# Fitting a nanobody to an anti-sigma factor antagonist

A serine stood at one edge of this site, offering a small hydrogen-bonding side chain beside a stretch of leucine-rich helical surface. It belonged to the target, an anti-sigma factor antagonist from Streptomyces, and the binder was a 117-residue nanobody. All structures and outcomes here came from computer prediction, and none was checked by experiment.

Target sequence: MTEPLSLSVHHADGPLALLRVEGELDLETAPTLRSRGLELMDAGRHHLVLDLAPVPFCDSSGLNAFINLLRHAGEHNGSLTLAAPPHSLSRLLELTGVGRLIPVHASADDALAAVRAGLGGTAPEPPQESGPDAGRPQD

Starting nanobody: QVQLQESGGGLVQPGGSLRLSCAASGSTGNILYFGWYRQAPGKQRELVAAIFSNGFPLYADSVKGRFTISRDNAKNTVYLQMNSLKPEDTAVYYCTAFDADDEELYWGQGTQVTVSS

Predicted starting complex, target first:
Amino acid sequence: MTEPLSLSVHHADGPLALLRVEGELDLETAPTLRSRGLELMDAGRHHLVLDLAPVPFCDSSGLNAFINLLRHAGEHNGSLTLAAPPHSLSRLLELTGVGRLIPVHASADDALAAVRAGLGGTAPEPPQESGPDAGRPQD
Amino acid sequence: QVQLQESGGGLVQPGGSLRLSCAASGSTGNILYFGWYRQAPGKQRELVAAIFSNGFPLYADSVKGRFTISRDNAKNTVYLQMNSLKPEDTAVYYCTAFDADDEELYWGQGTQVTVSS
Repeated sequence: MTEPLSLSVHHADGPLALLRVEGELDLETAPTLRSRGLELMDAGRHHLVLDLAPVPFCDSSGLNAFINLLRHAGEHNGSLTLAAPPHSLSRLLELTGVGRLIPVHASADDALAAVRAGLGGTAPEPPQESGPDAGRPQD
Repeated sequence: QVQLQESGGGLVQPGGSLRLSCAASGSTGNILYFGWYRQAPGKQRELVAAIFSNGFPLYADSVKGRFTISRDNAKNTVYLQMNSLKPEDTAVYYCTAFDADDEELYWGQGTQVTVSS
């Protein structure tokens, strides 16, 4: 039996959600990810960030799930973004050229920042200071 | 293993059209994606277009609106319709296929496309 995939939602804010993915992405687990991502998008989370840091391995079944989610996001004028892909997925993204079409970041924080910047005029974002922390310690 | 054979390249004037074809043979039962890459003299290969088994296409920005990729799954054949060709489209065009079983990208020998007055 393949170990079950663990999925948890974080940073849900209007059309944005981060989905943390734990476990291997393969033929047996990829459908669970695809179904959960579709549910979130259908519920209004049209900009989905996948945090893959807890994913030790992803094969072509996982890549196929990302492509399906990307297509669905496009139908809602949304986006799919990947954070911290394992080496196995990075290899596939490079081989297929898909890495040019799905934004990839080294960390979930970087991915969230990039997606929020793309939402610019639609999200309530203070325009005052930049940084990981809105209240820098000098404040 | 997958073998790929391109056809349809040639010389065409700017603004003209060409249609490339690529037939796959061998172990073709689980090809997740077909793609077209191109390589101009002195440049690196670049992805032009790809199409997945579910019919979802991808395009480089430089060809969007001008090129259309399609596939015939029954024939294991991919097509690239190239319209409004420009001199900068001049390159050797390579067909590729990604086999989901061995997770390898297979390459054809390439077909020359030359866009010149």

Residues are numbered sequentially along each chain, not by an antibody scheme. A script chose the edits, all in the nanobody, and each mutant was compared with the working design, the best one so far.

## Mutant 1: L32T/A100H

L32 in CDR1 rested against the target's N64, while the backbone of A100 in CDR3 hydrogen-bonded to that edge serine, target S60. Replacing both was predicted to be deleterious.

H100 touched and hydrogen-bonded to target S60, but T32 made no lasting contact. Threonine may have been too short to cover the helix as leucine had.

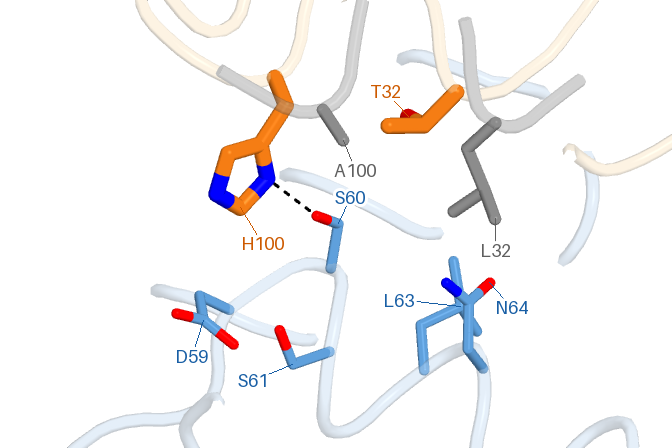
A100H and L32T near target S60, L63 and N64, with old side chains in gray, new ones in orange and target residues in blue. Throughout, dashed lines are the polar contacts of just the one model drawn; the text counts only contacts that most of the models share.

## Mutant 2: F56I/A100P/E104T/L105T

F56 in CDR2 lay against target L70 and R71. In CDR3, A100 bonded to target S60, E104 had no steady partner, and L105 met target L95. The mutant was inferior by the score.

I56 settled against target I67, N68 and R71, and the binder's N54 lost its hydrogen bonds to the latter two. P100 touched target S60 without the backbone bond, T104 stayed free, and T105 only grazed target L95. The lost bonds and thinner hydrophobic cover could both have contributed.

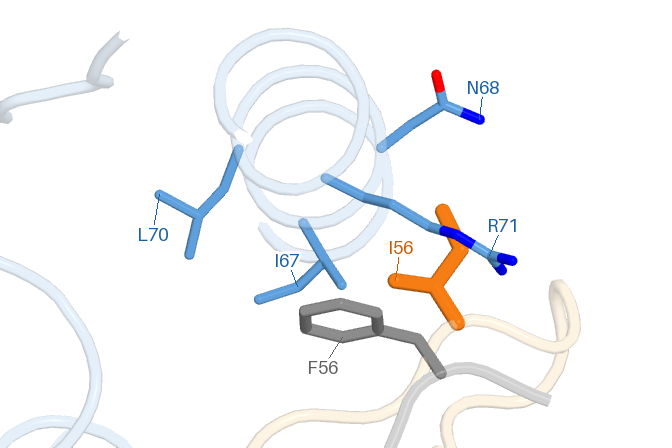
F56I beside target I67, N68, L70 and R71.

## Mutant 3: F52A/L105F

F52 in CDR2 covered target I67 and V98, and L105 touched target L95. This pair was predicted to be strongly deleterious.

No reliable pose emerged. Alanine probably left a hydrophobic patch uncovered, though crowding by the new ring at 105 was also possible.

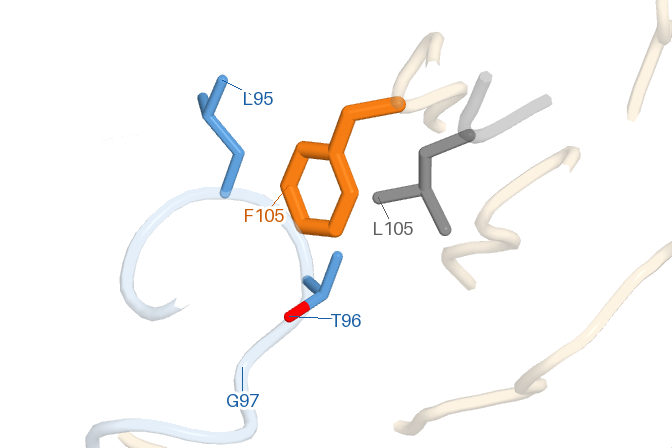
L105F near target L95, T96 and G97.

## Mutant 4: L32Y/F56H/F98I/E103Y

L32 met target N64, and F56 met target L70 and R71. In CDR3, F98 leaned on target S60 and T96, while E103 touched target L92 and bonded to the backbone of target S60, close to the like charge of target D59. By the score, the result was far inferior.

The complex could not be modelled with confidence. Any relief from removing the charge was evidently outweighed, but no one edit could be blamed.

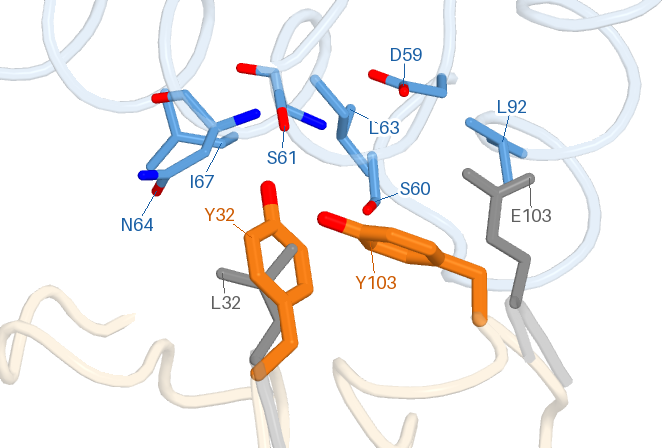
E103Y and L32Y, laid onto the earlier design's pose, near target D59, S60, N64 and L92.

## Mutant 5: S53N/F98L

S53 in CDR2 had no steady contact, and F98 sat against target S60 and T96. Together, the edits were predicted to be beneficial, and both entered the working design.

N53 brushed target N64, and L98 turned to target L92, a natural hydrophobic partner. The binder's L32 also reached target S60, although A100 lost its bond there. These small shifts did not clearly explain the gain.

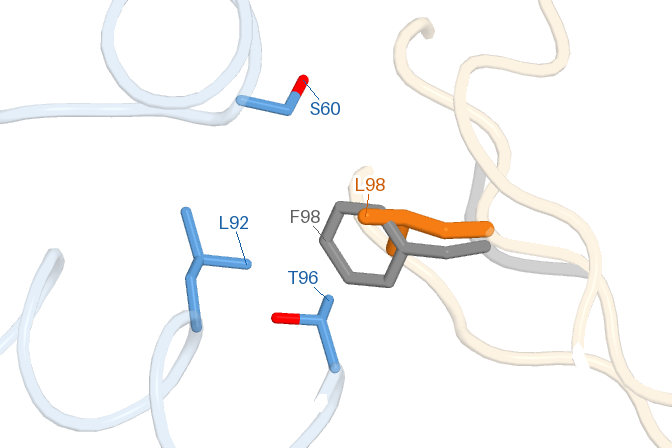
F98L among target S60, L92 and T96, with the old binder laid onto the new pose.

## Mutant 6: Y33N/N53Y/L58N/E103T

Y33 in CDR1 touched target T96 and bonded to its backbone, and N53 brushed target N64. L58 in CDR2 met target L101, and E103 bonded to target S60. The prediction was strongly deleterious.

There was no trustworthy pose to inspect. Polar asparagines may have been poor substitutes for the larger, greasier side chains at 33 and 58.

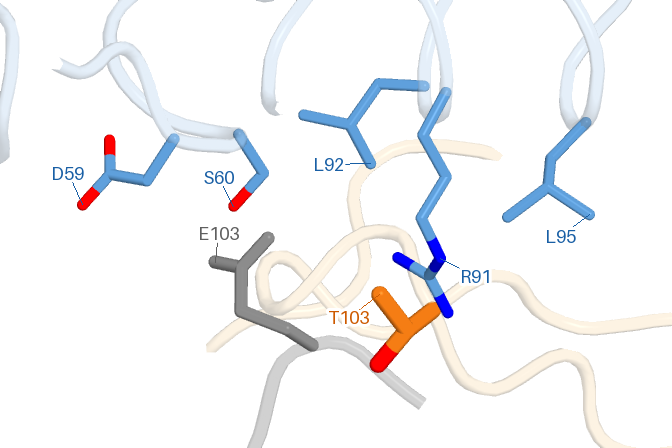
E103T, laid onto the earlier design's pose, near target D59, S60, R91, L92 and L95.

## Mutant 7: Y33Q/N53H/E103T

Again, Y33 held target T96, N53 lay lightly on target N64, and E103 bonded to target S60. This combination proved far inferior by the score.

The nanobody shifted on the target. Q33 kept the tyrosine's contacts, but H53 found no steady partner and T103 merely skimmed target L95. Losing the glutamate's hydrogen bonds may have loosened CDR3.

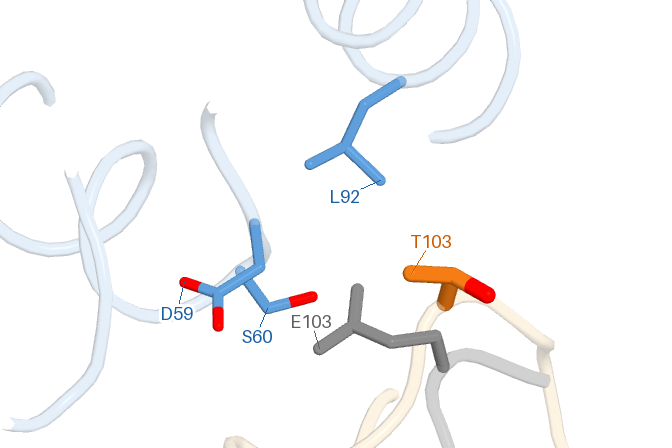
E103T near target D59, S60 and L92.

## Mutant 8: L32F/L105T

L32 touched target S60 and N64, while L105 by now only grazed target L95. The two edits were predicted to be deleterious.

F32 lay on target L63 and N64, and T105 remained in faint contact with target L95. A hydroxyl suits a leucine partner poorly, but the contacts left the cause unclear.

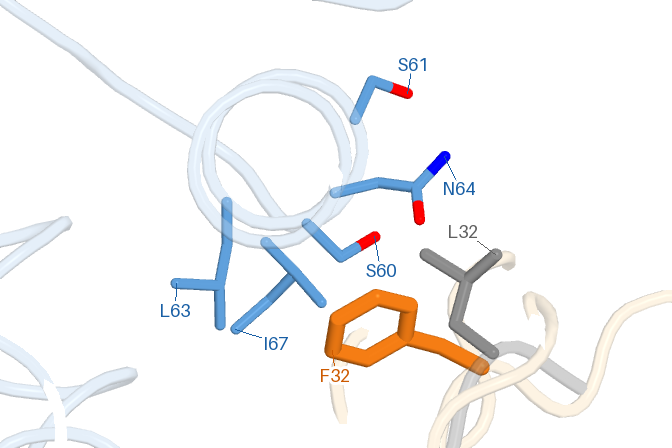
L32F beside target S60, L63, N64 and I67.

## Mutant 9: L32F/F56N/L98T

L32 sat on target S60 and N64, F56 spanned target I67, L70 and R71, and L98 met target L92. The score placed this mutant far below the working design.

Its pose was too uncertain to read. Putting small polar groups at 56 and 98 probably stripped hydrophobic cover from both ends of the site.

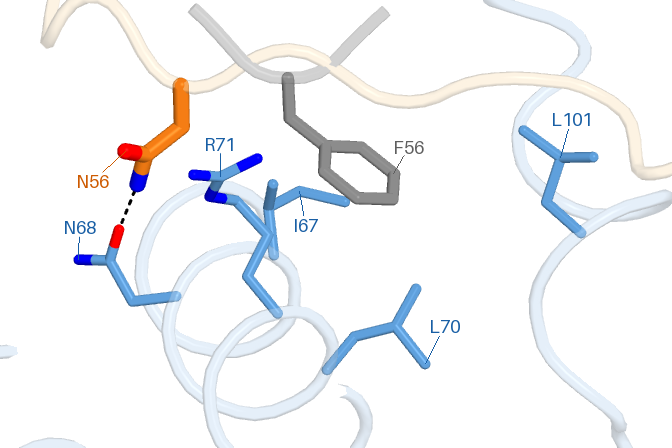
F56N near target I67, N68, L70 and R71.

## Mutant 10: L32N/F52G

L32 contacted target S60 and N64, and F52 covered target I67 and V98. Changing them was predicted to be deleterious.

The pose moved, with G52 just reaching target N64 and N32 hydrogen-bonding to target S60 and N64. The binder's Y33 took up target I67 and its Y37 bonded to target T96, but its N54 lost target N68. The new bonds apparently could not make up for the missing ring.

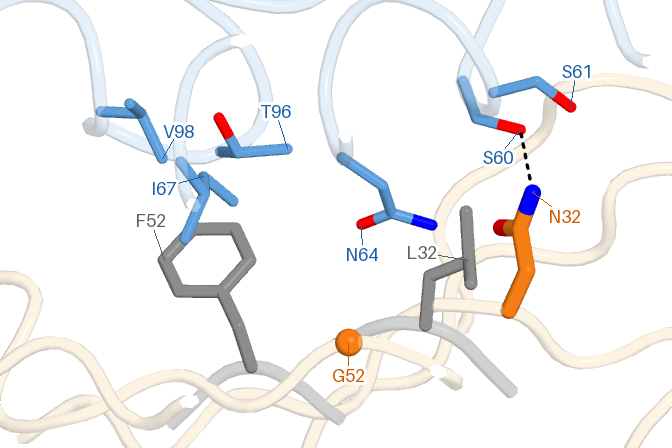
L32N and F52G near target S60, N64, I67 and V98.

## Mutant 11: Y33L/L98F/L105V

Y33 bonded to the backbone of target T96, L98 touched target L92, and L105 grazed target L95. This mutant was superior by the score and became the working design.

The restored F98 now spread across target S60, L92, L95 and T96, and V105 sat properly against target L95. L33 still touched target T96, while the binder's framework Y37 took over the backbone bond. Since leucine at 98 had also been part of an improvement, the ring's value probably depended on its neighbors.

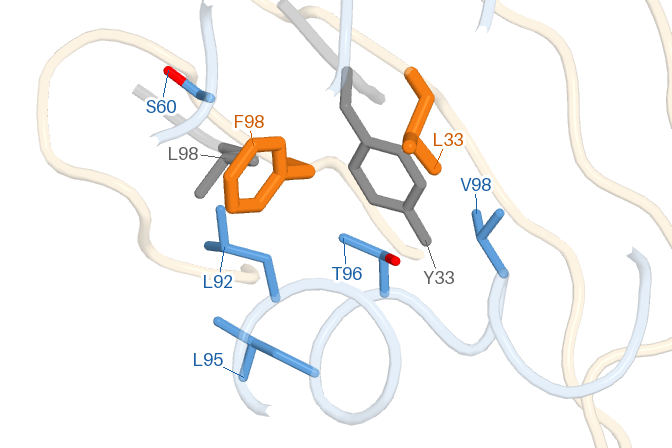
L98F and Y33L among target S60, L92, L95, T96 and V98.

## Mutant 12: G29F/L32F/F56I/A100D

G29 in CDR1 had no steady contact. L32 touched target L63 and N64, F56 met target L70 and R71, and A100 bonded through its backbone to target S60. The set was predicted to be beneficial, and all of it was carried forward.

F32 covered target S60, L63 and N64, D100 hydrogen-bonded to target S60, and I56 lay on target I67, N68 and R71. F29 stayed off the target. The binder's N53 gained a bond to target N64, while its N54 lost one to target N68. Both L32F and F56I had appeared in inferior mutants, so the gain likely depended on the combination.

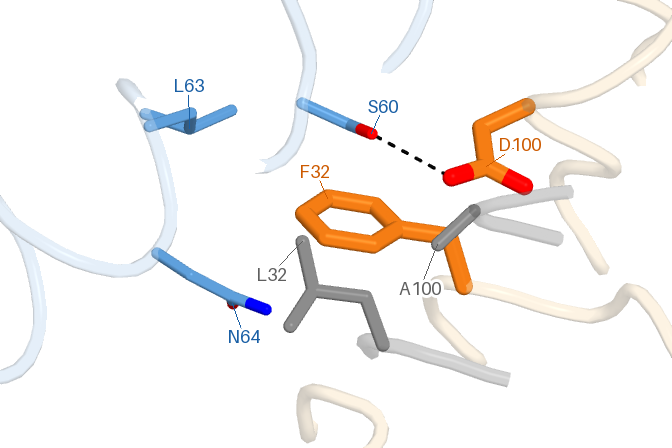
L32F and A100D beside target S60, L63 and N64.

## Mutant 13: F32M/D100L

F32 covered target S60, L63 and N64, and D100 bonded to target S60. Their replacement was predicted to be strongly deleterious.

M32 lost target N64, and L100 touched target S60 but had no side-chain group to bond with it. Either loss could have mattered.

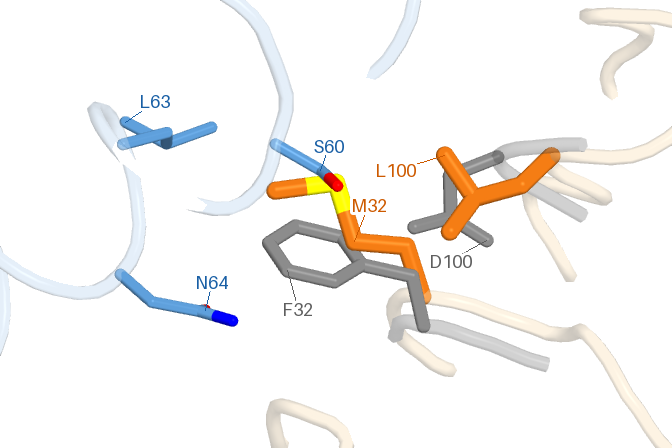
F32M and D100L beside target S60, L63 and N64.

## Mutant 14: F29S/N30G/F32L/D100S

F29 and N30 had no steady contacts, whereas F32 and D100 converged on target S60, with the ring extending to target L63 and N64. By the score, the mutant was far inferior.

L32 reached only target S60, which the binder's new S100 hardly touched. S29 and G30 stayed clear of the target, though they may have made CDR1 floppier. The smaller side chains seemed unable to hold this edge.

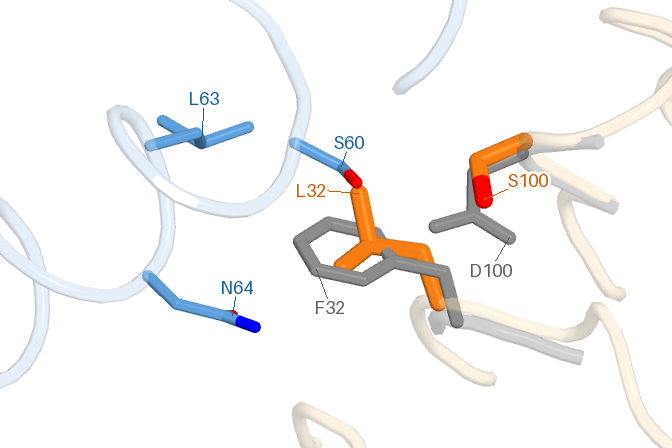
F32L and D100S near target S60, L63 and N64.

## Mutant 15: F32I/F98I

F32 lay over target S60, L63 and N64, and F98 over target L92, L95 and T96. The double swap was predicted to be strongly deleterious.

No dependable pose was found. Isoleucine is hydrophobic too, but its early branch and shorter reach may have fitted one or both surfaces badly.

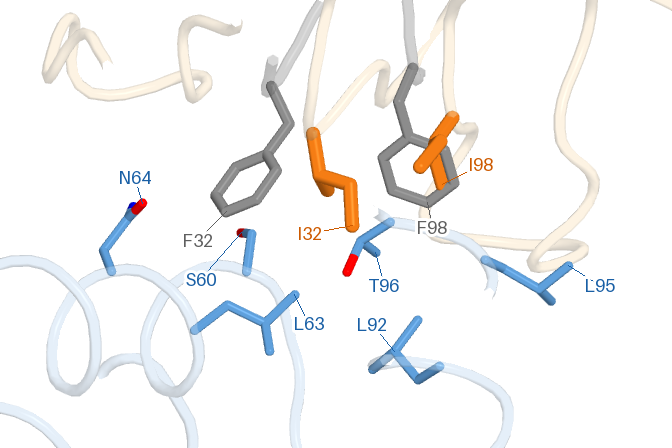
F32I and F98I near target S60, L63, N64, L92, L95 and T96.

## Mutant 16: L33I/F52L/N53T/D100N

L33 skimmed target T96 and V98, and F52 covered target L63, I67 and V98. N53 bonded to target N64, and D100 to target S60. The outcome was far inferior by the score.

The binder could not be placed with confidence. Each edit was chemically mild, but together they may have disturbed both the central packing and the hydrogen bonds beside it.

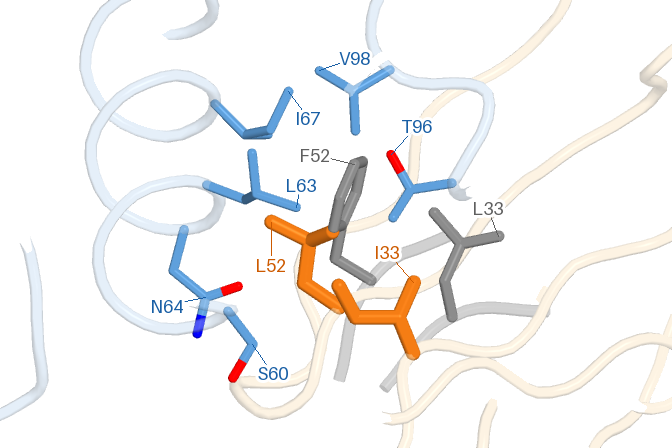
F52L and L33I near target L63, I67, T96 and V98.

## What the target wants

The best design was mutant 12, far superior to the start by the score and with a confidently predicted interface.

Final nanobody: QVQLQESGGGLVQPGGSLRLSCAASGSTFNIFLFGWYRQAPGKQRELVAAIFNNGIPLYADSVKGRFTISRDNAKNTVYLQMNSLKPEDTAVYYCTAFDDDDEEVYWGQGTQVTVSS

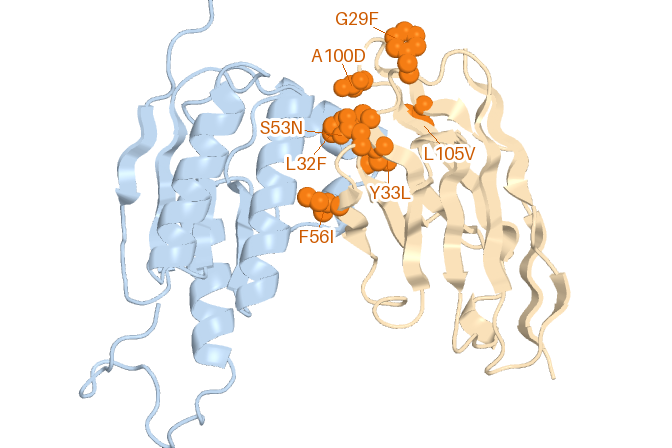
The whole final complex, with the target in pale blue, the binder in pale orange and side chains that differ from the start as orange spheres.

Every mutant combined edits, so the preferences at single positions are inferences. The predictions favored a hydrophobic center, with the binder's F52 over target L63, I67 and V98, supported by its L47 and L58 near target V98 and L101. They also favored a large hydrophobe at 98, finally phenylalanine, against target L92, with valine at 105 against target L95. Phenylalanine at 32 and isoleucine at 56 suited the helix running from target S60 to R71, though only in the final combination.

Around that center, the favored binder placed polar partners: D100 for target S60, N53 for target N64, Y37 for the backbone of target T96, and E103 in a salt bridge with target R91. The predictions argued against mutants that shrank F52, replaced E103, put isoleucine or threonine at 98, made 56, 58 or 105 polar, or gave up F32 and D100 once the two were in place.